Side-chain swaps in a nanobody against Oryzias galectin

The target is a galectin from Oryzias, possibly a single domain of it: MAPNMVIQNMPFKVGQTVAIAGTNTPNAANFSVNIGHNDENYALHLNPRFDACGQRNTIVCNSLEKGCWKEEVFPGGFGFFKGKNFKIIIKLTCGGFLITLPDGFQFTFPNRLHSDEYSYFCFVGDVSIRSVEIY

The starting nanobody, numbered sequentially like the target: QVQLVESGGGLVQAGGSLRLSCAASGYINGLLLIGWYRQAPGKERELVAGIMISSGRTYYADSVKGRFTISRDNAKNTVYLQMNSLKPEDTAVYYCAAMDYRTLKIDYWGQGTQVTVSS

Co-folded model of the target and the binder:
């Protein structure tokens, strides 16, 4: 099964914000929002887990570098509900990603790939994406 | 593609031990986790244990905690399930299974190996 949505060649640069609106499926187990260079290099893997990988209602963040996962980060918060709409706000800065979850919980994830631009997005799992807007 | 091959099933008396093996081959770089599921006659397939490929973090169903141990031999791309203190209710077909990060689903399943625990 392929990713639900892939966006290529859409520049997301330091200083910009991306707003991602979508809906989780009624029986969602987990999904991911991925920003990077390609499907083996994610600067951000944002993975809300309703019930998956031995975790419940847990946000997991990581980077994927040349096909290898790095150190997992568990920032806290959650803010997603099965079958409900959400909006995630992500600002890219020199130091990393400033992420705002649907309930307003906010945290940062370091820019481990050290690029000032990413143009690859993919959305995987129990989610439908309605819009992706960079401003 | 990923192939998973189980071995080590069999008949064992209650209180005994058994070790299952799962050999993984093919494009294993895409895997997020490998784990074990089981299905008893007339019941739904249920999680037994899992191991995260990158971190080695393990997790277990409540019904097997303290009795079963999942482990991985990276050199042989093999995952093991050590089953101790076996009970008749552990009788099931045991499946090795794997999740790909590109789908976040258990897309790969082995053929299954029968474990029968007699009283």
């Amino acid at each position: 099964m392929a990713p639900n949505m892939v966006i290529q060649n859409m520049p997301f640069k330091v200083g910009q914000t991306v707003a991602i609106a979508g809906t989780n499926t009624p029986n969602a187990a987990n999904f991911s929002v991925n920003i990077g260079h390609n499907d083996e290099n994610y600067a951000l893997h944002l993975n809300p887990r309703f019930d998956a990988c031995g975790q419940r209602n847990t946000i997991v963040c990581n980077s994927l570098e040349k096909g290898c996962w790095k150190e997992e980060v568990f920032p806290g918060g959650f803010g997603f509900f099965k079958g409900k709409n959400f909006k995630i706000i992500i600002k890219l800065t020199c130091g990393g990603f400033l992420i705002t979850l649907p309930d307003g919980f906010q945290f940062t994830f370091p820019n481990r790939l050290h690029s000032d631009e990413y143009s690859y997005f993919c959305f995987v799992g129990d989610v439908s994406i309605r819009s992706v807007e960079i401003y | 593609q990923v192939q998973l091959v189980e071995s080590g099933g069999g008949l064992v008396q209650a209180g005994g031990s058994l070790r299952l093996s799962c050999a993984a081959s093919g494009y294993i770089n895409g895997l997020l986790l490998i784990g074990w599921y089981r299905q008893a006659p007339g019941k739904e397939r249920e999680l037994v244990a899992g191991i995260m490929i990158s971190s080695g973090r393990t997790y277990y169903a409540d019904s097997v905690k303290g009795r079963f141990t999942i482990s991985r031999d990276n050199a042989k791309n093999t995952v093991y399930l050590q089953m101790n203190s076996l009970k008749p209710e552990d009788t099931a077909v045991y499946y090795c299974a794997a999740m790909d990060y590109r789908t976040l689903k258990i897309d790969y399943w082995g053929q299954g190996t029968q474990v029968t625990v007699s009283s």

Every structure and binding change here comes from computational prediction, and none is measured.

1. Binder Arg102, in CDR3, forms a salt bridge with target Asp39. Is R102L likely to reinforce the interaction?

Prediction: No, it is likely left as is, and the starting design remains the baseline. The binder adopts a different pose, with Leu102 against target Trp69 and Val124. These hydrophobic contacts may offset the lost bridge.

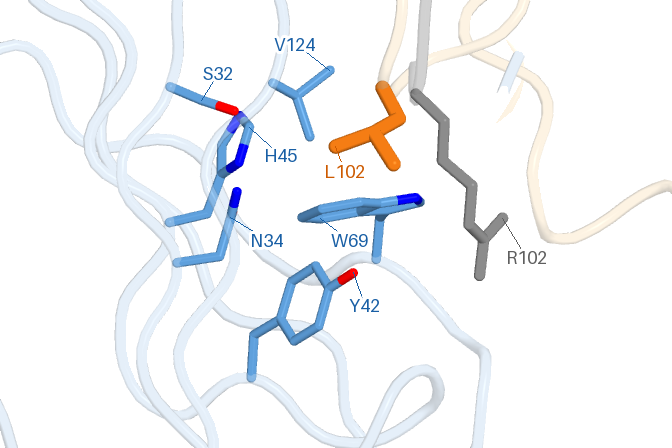
R102L near target Trp69 and Val124, with the old binder overlaid on the new pose (old side chain gray, new orange, target residues blue). Only one of the repeated predictions is pictured each time, with dashes for its possible hydrogen bonds; a bond that most other predictions lack is treated as absent in the text.

2. Does R102N, which replaces the same bridge-forming arginine with a short amide, compromise recognition of the target?

Prediction: Yes, severely. Asn102 hydrogen-bonds to target Ser32, Tyr42 and His45, but the pose shifts and CDR1 loses contacts with target Glu40, Cys53 and Trp69. The new bonds apparently cannot repay those losses.

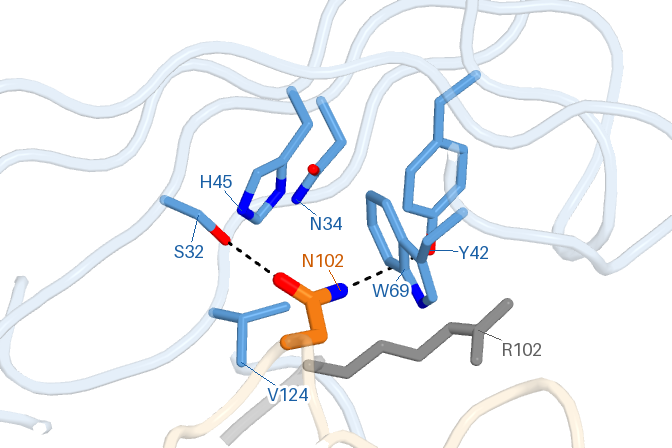
R102N near target Ser32, Tyr42 and His45, with the old binder overlaid on the new pose.

3. Binder Leu32 rests on target Trp69, while binder Tyr101 contacts target Tyr42, Leu64 and Trp69 and hydrogen-bonds to Asp39's backbone. How would affinity compare after L32I and Y101E?

Prediction: Far lower than the baseline's. No reliable pose emerges. Placing a charge against a hydrophobic patch is a plausible cause, though neither swap is isolated.

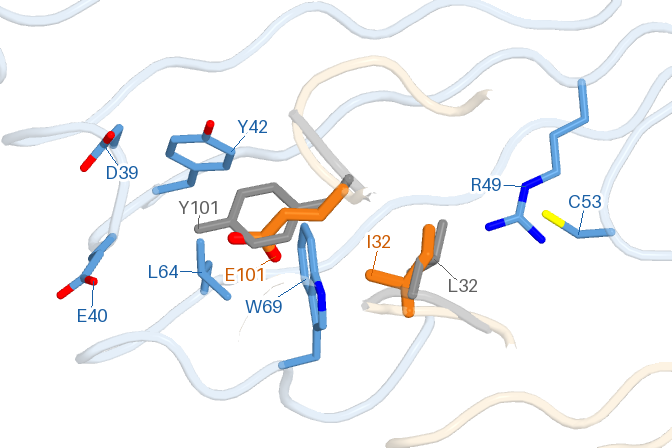
L32I and Y101E overlaid on the earlier pose, near target Tyr42, Leu64 and Trp69.

4. Binder Arg102 pairs with target Asp39, and binder Thr103 touches target Met1. Are R102H and T103W together likely to harm binding?

Prediction: Yes, greatly. The binder cannot be placed with confidence. Losing the bridge, adding a bulky ring, or both may be responsible.

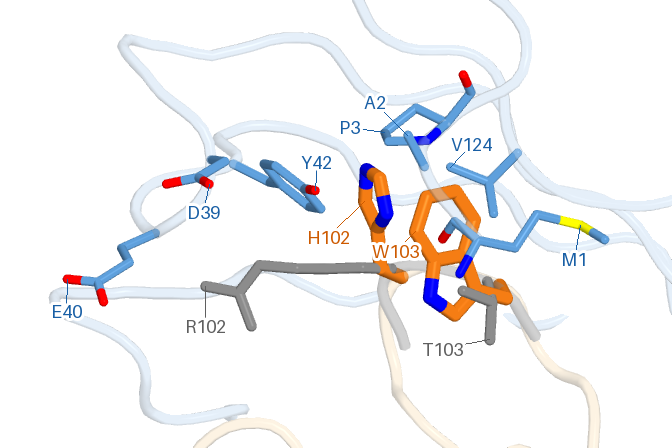
R102H and T103W overlaid on the earlier pose, near target Met1 and Asp39.

5. Binder Tyr101 lies against target Tyr42, Leu64 and Trp69. Is Y101R alone likely to reinforce the interaction?

Prediction: No, it is likely badly undermined. The pose becomes uncertain, suggesting that a flexible, charged chain cannot replace the ring on this patch.

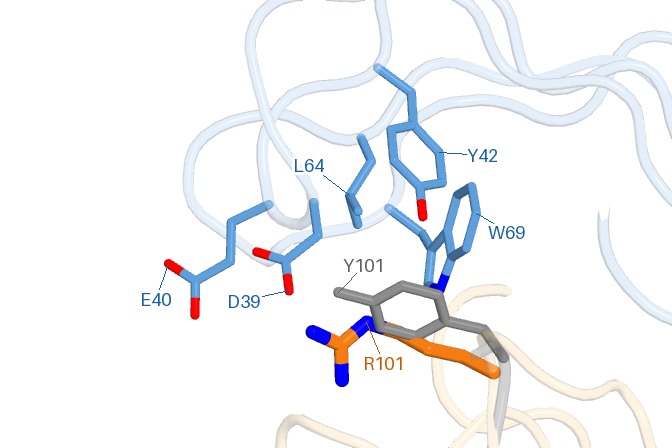
Y101R overlaid on the earlier pose, near target Tyr42, Leu64 and Trp69.

6. Binder Leu33, in CDR1, touches target Cys53. Does L33E compromise recognition?

Prediction: No, recognition improves, and L33E joins the baseline. Glu33 still touches Cys53, so the contacts do not explain the gain.

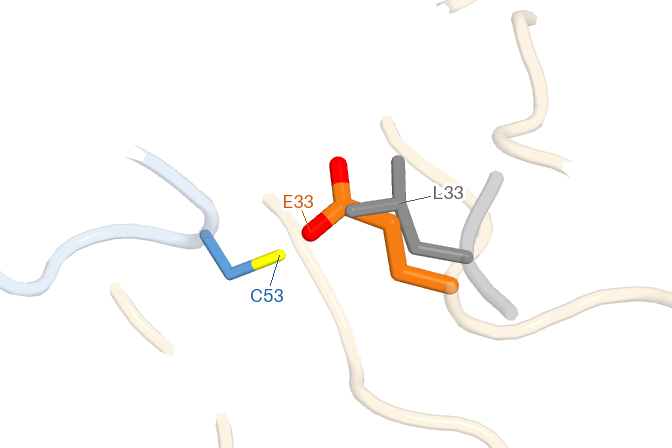
L33E beside target Cys53.

7. Binder Tyr59, in CDR2, covers target Cys53 and Gly54, and binder Tyr101 bonds to target Asp39's backbone. Imagine the baseline with Y59Q and Y101F: how would its affinity compare?

Prediction: Lower. Gln59 contacts target Gly54 and Gln55, leaving Cys53. Phe101 keeps the ring contacts but, lacking a hydroxyl, loses the hydrogen bond. Either change could matter.

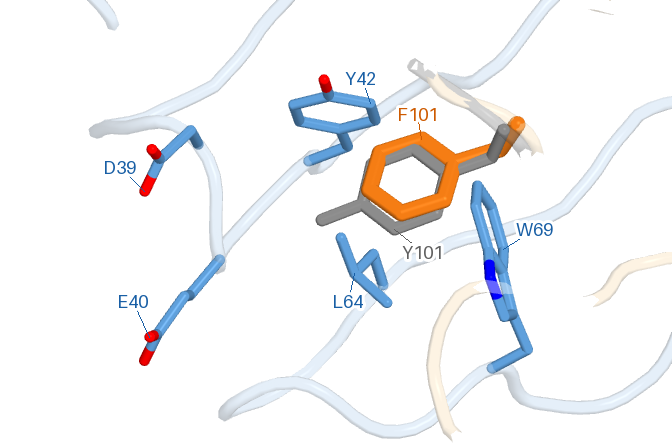
Y101F near target Asp39, Tyr42, Leu64 and Trp69.

8. Are Y59F and Y101F, which remove the hydroxyls from those same two tyrosines, likely to harm binding?

Prediction: Yes, greatly. Both rings keep their packing partners, but the bond to target Asp39 disappears, as do binder Arg57's hydrogen bonds to target Cys53 and Gln55. At least one hydroxyl seems important.

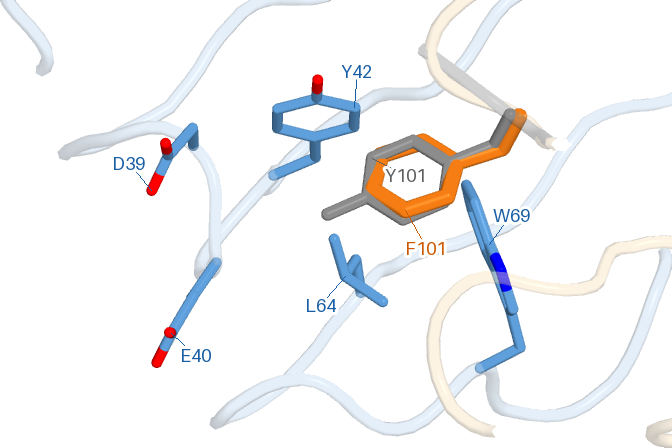
Y101F with target Asp39, Glu40 and Tyr42 nearby.

9. Binder Tyr59 spans target Cys53 and Gly54. Is Y59I alone likely to reinforce the interaction?

Prediction: No, it is likely undermined. Ile59 reaches only Gly54, and binder Met52 and Arg57 also lose contacts with Cys53. A broad ring may support this part of the interface better than a branched chain.

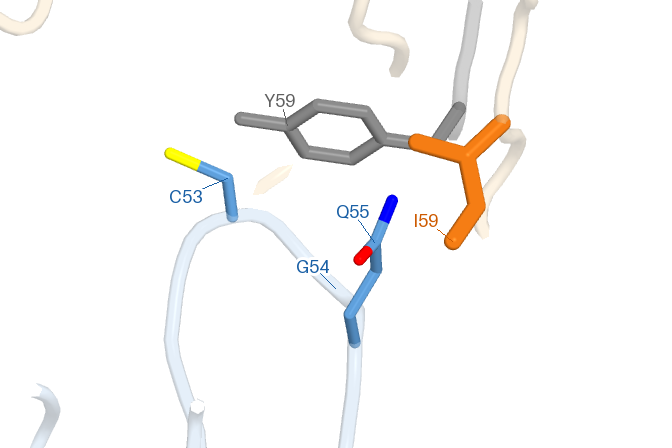
Y59I beside target Cys53, Gly54 and Gln55.

10. Binder Leu31 grazes target Trp69, while binder Tyr59 sits on target Cys53 and Gly54. Do L31Y and Y59R compromise recognition?

Prediction: Yes, severely. Tyr31 finds no stable partner, and Arg59 keeps only Cys53. The pose shifts, parting binder Leu32 from Trp69 and binder Glu33 and Met52 from Cys53. That rearrangement may explain the loss, but either swap could drive it.

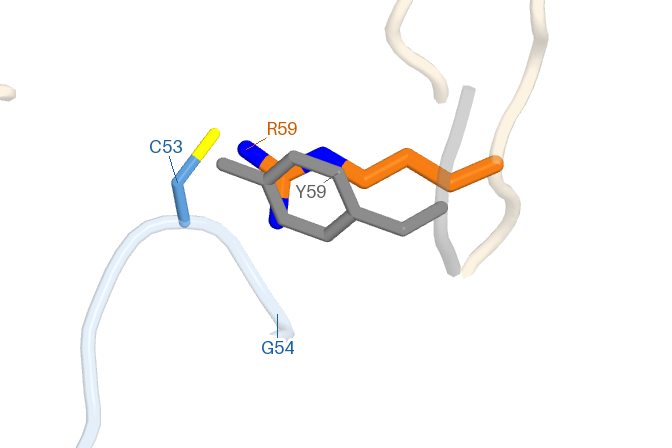
Y59R beside target Cys53 and Gly54.

11. Binder Glu33 touches target Cys53, and binder Arg102 bridges to target Asp39. How would affinity compare in a version carrying E33Q and R102T?

Prediction: Far lower than the baseline's. Both swaps remove a charge, but without a dependable pose no contacts can assign the blame.

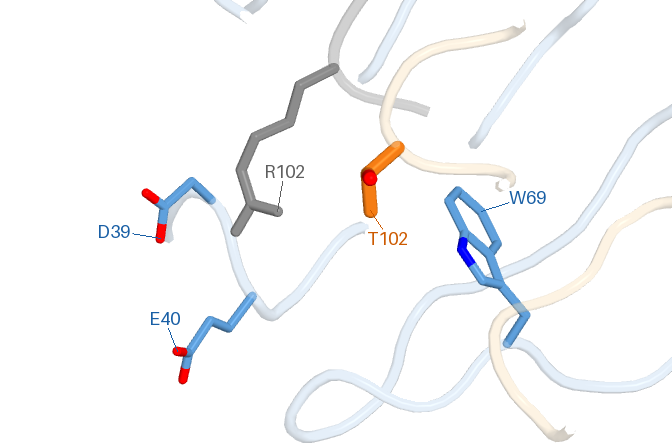
R102T near target Asp39, Glu40 and Trp69.

12. Is R102T alone, replacing the binder's salt-bridge partner for target Asp39, likely to harm binding?

Prediction: Yes, greatly. Thr102 only brushes target Met1, Ala2, Pro3 and Val124. It seems to give up the bridge without the compensating packing that leucine finds.

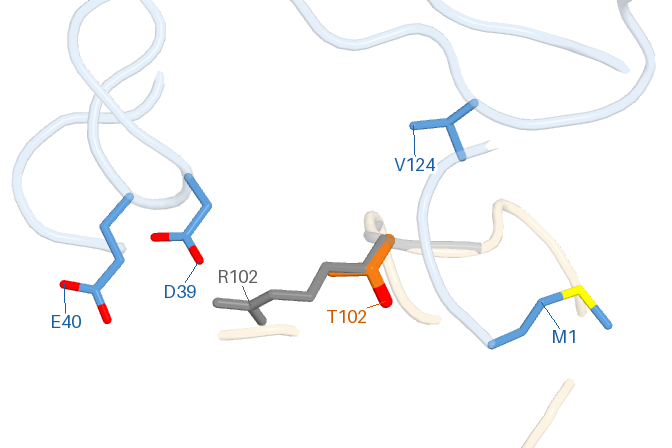
R102T near target Met1, Asp39 and Val124.

13. Binder Leu31 makes only glancing contact with target Trp69. Is L31F likely to reinforce the interaction?

Prediction: No, it is likely unchanged, and the baseline keeps leucine. Phe31 touches Trp69 just as lightly, suggesting that this side chain contributes little.

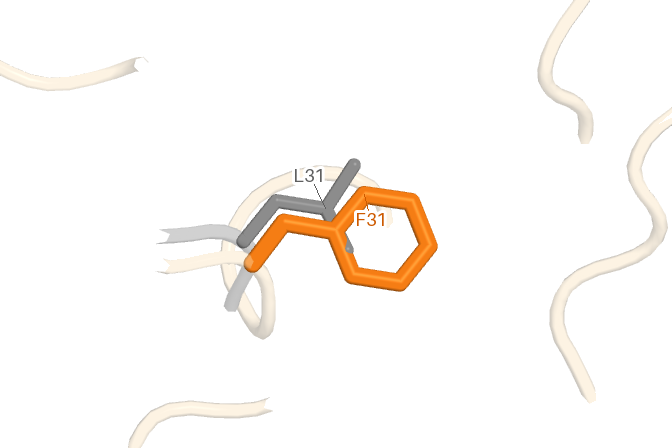
L31F, with no target residue close enough to draw.

14. Binder Gly30 has no lasting target contact, and binder Ser54 rests on target Trp69. Do G30R and S54G compromise recognition?

Prediction: No, recognition improves, and both swaps enter the baseline. Arg30 has no steady partner, and binder Gly54 skims target Trp69, Lys70 and Glu72. Binder Leu31's backbone now hydrogen-bonds to Trp69, while target Arg49 gains a salt bridge with binder Glu33 and no longer sits near the like charge of binder Arg57. Glycine may let the loops settle differently, but neither swap is isolated, and the same Arg49 changes accompany the losses in trials 7 and 9.

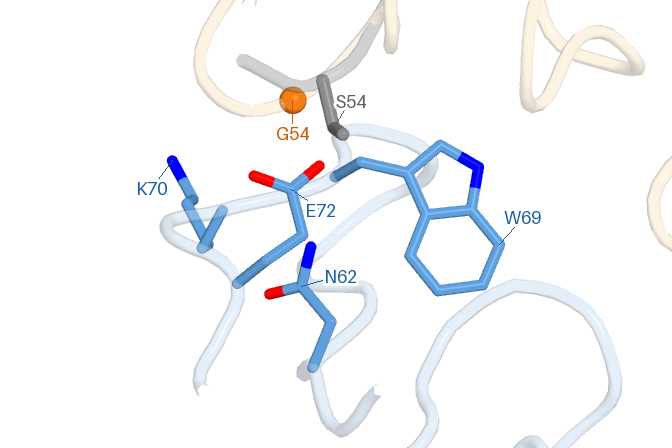
S54G near target Trp69, Lys70 and Glu72.

15. Binder Tyr101 engages target Asp39, Tyr42, Leu64 and Trp69. Imagine changing the baseline only by Y101V: how would affinity compare?

Prediction: Far lower. Val101 retains only Trp69. It cannot make the side-chain hydrogen bond and is probably too short to cover the patch.

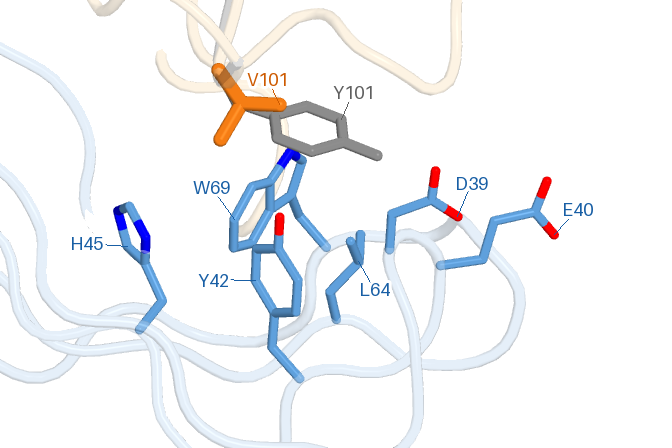
Y101V near target Asp39, Tyr42, Leu64 and Trp69.

16. Binder Glu33 bridges to target Arg49 and touches target Cys53. Is E33W likely to harm binding?

Prediction: No, it is likely beneficial, and the swap is kept. Trp33 gives up the bridge but stays on Cys53, joined by binder Met52 and Met99, while binder Arg57 gains a salt bridge with target Glu72. Nonpolar packing around the cysteine and the new charge pair may outweigh what is lost.

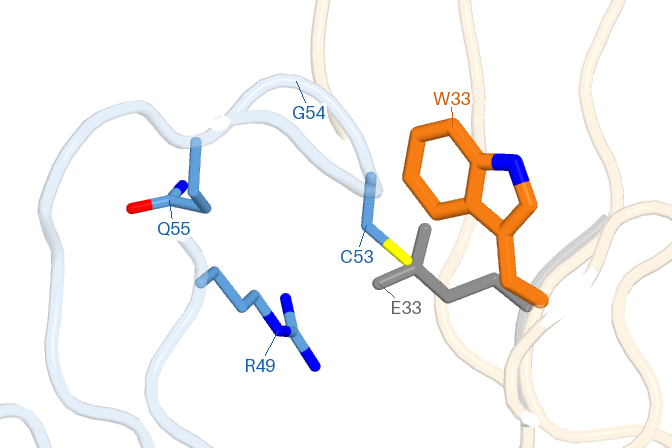
E33W near target Arg49 and Cys53.

The best design overall carries G30R, L33W and S54G relative to the start. It has a confidently modelled interface and is predicted to bind far better: QVQLVESGGGLVQAGGSLRLSCAASGYINRLLWIGWYRQAPGKERELVAGIMIGSGRTYYADSVKGRFTISRDNAKNTVYLQMNSLKPEDTAVYYCAAMDYRTLKIDYWGQGTQVTVSS

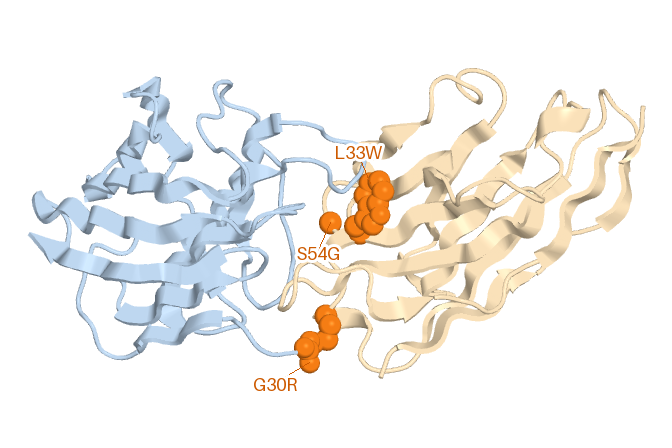
The final complex, with the target pale blue, the binder pale orange and side chains that differ from the start as orange spheres.

What does this target want from a binder?

In CDR3, the predictions favor Tyr101, with its ring on target Tyr42, Leu64 and Trp69 and its hydroxyl at Asp39's backbone. They also favor Arg102 paired with Asp39, although leucine does about as well in another pose. Binder Leu104 covers target Asn30, Phe31, Ser32 and Val124, and binder Lys105 pairs with target Asp126, but neither position is varied.

Around target Cys53 and Gly54, the predictions favor aromatic Trp33 and Tyr59 on the binder, alongside Met52 and Met99. Binder Arg57 complements target Glu71 and Glu72 in the final model. Binder Arg30 and Gly54 are favored as a pair, despite little direct contact.

The predictions argue against charged or small residues at binder position 101, short polar ones at 102, isoleucine at 59, and removing the hydroxyls of Tyr59 and Tyr101 together.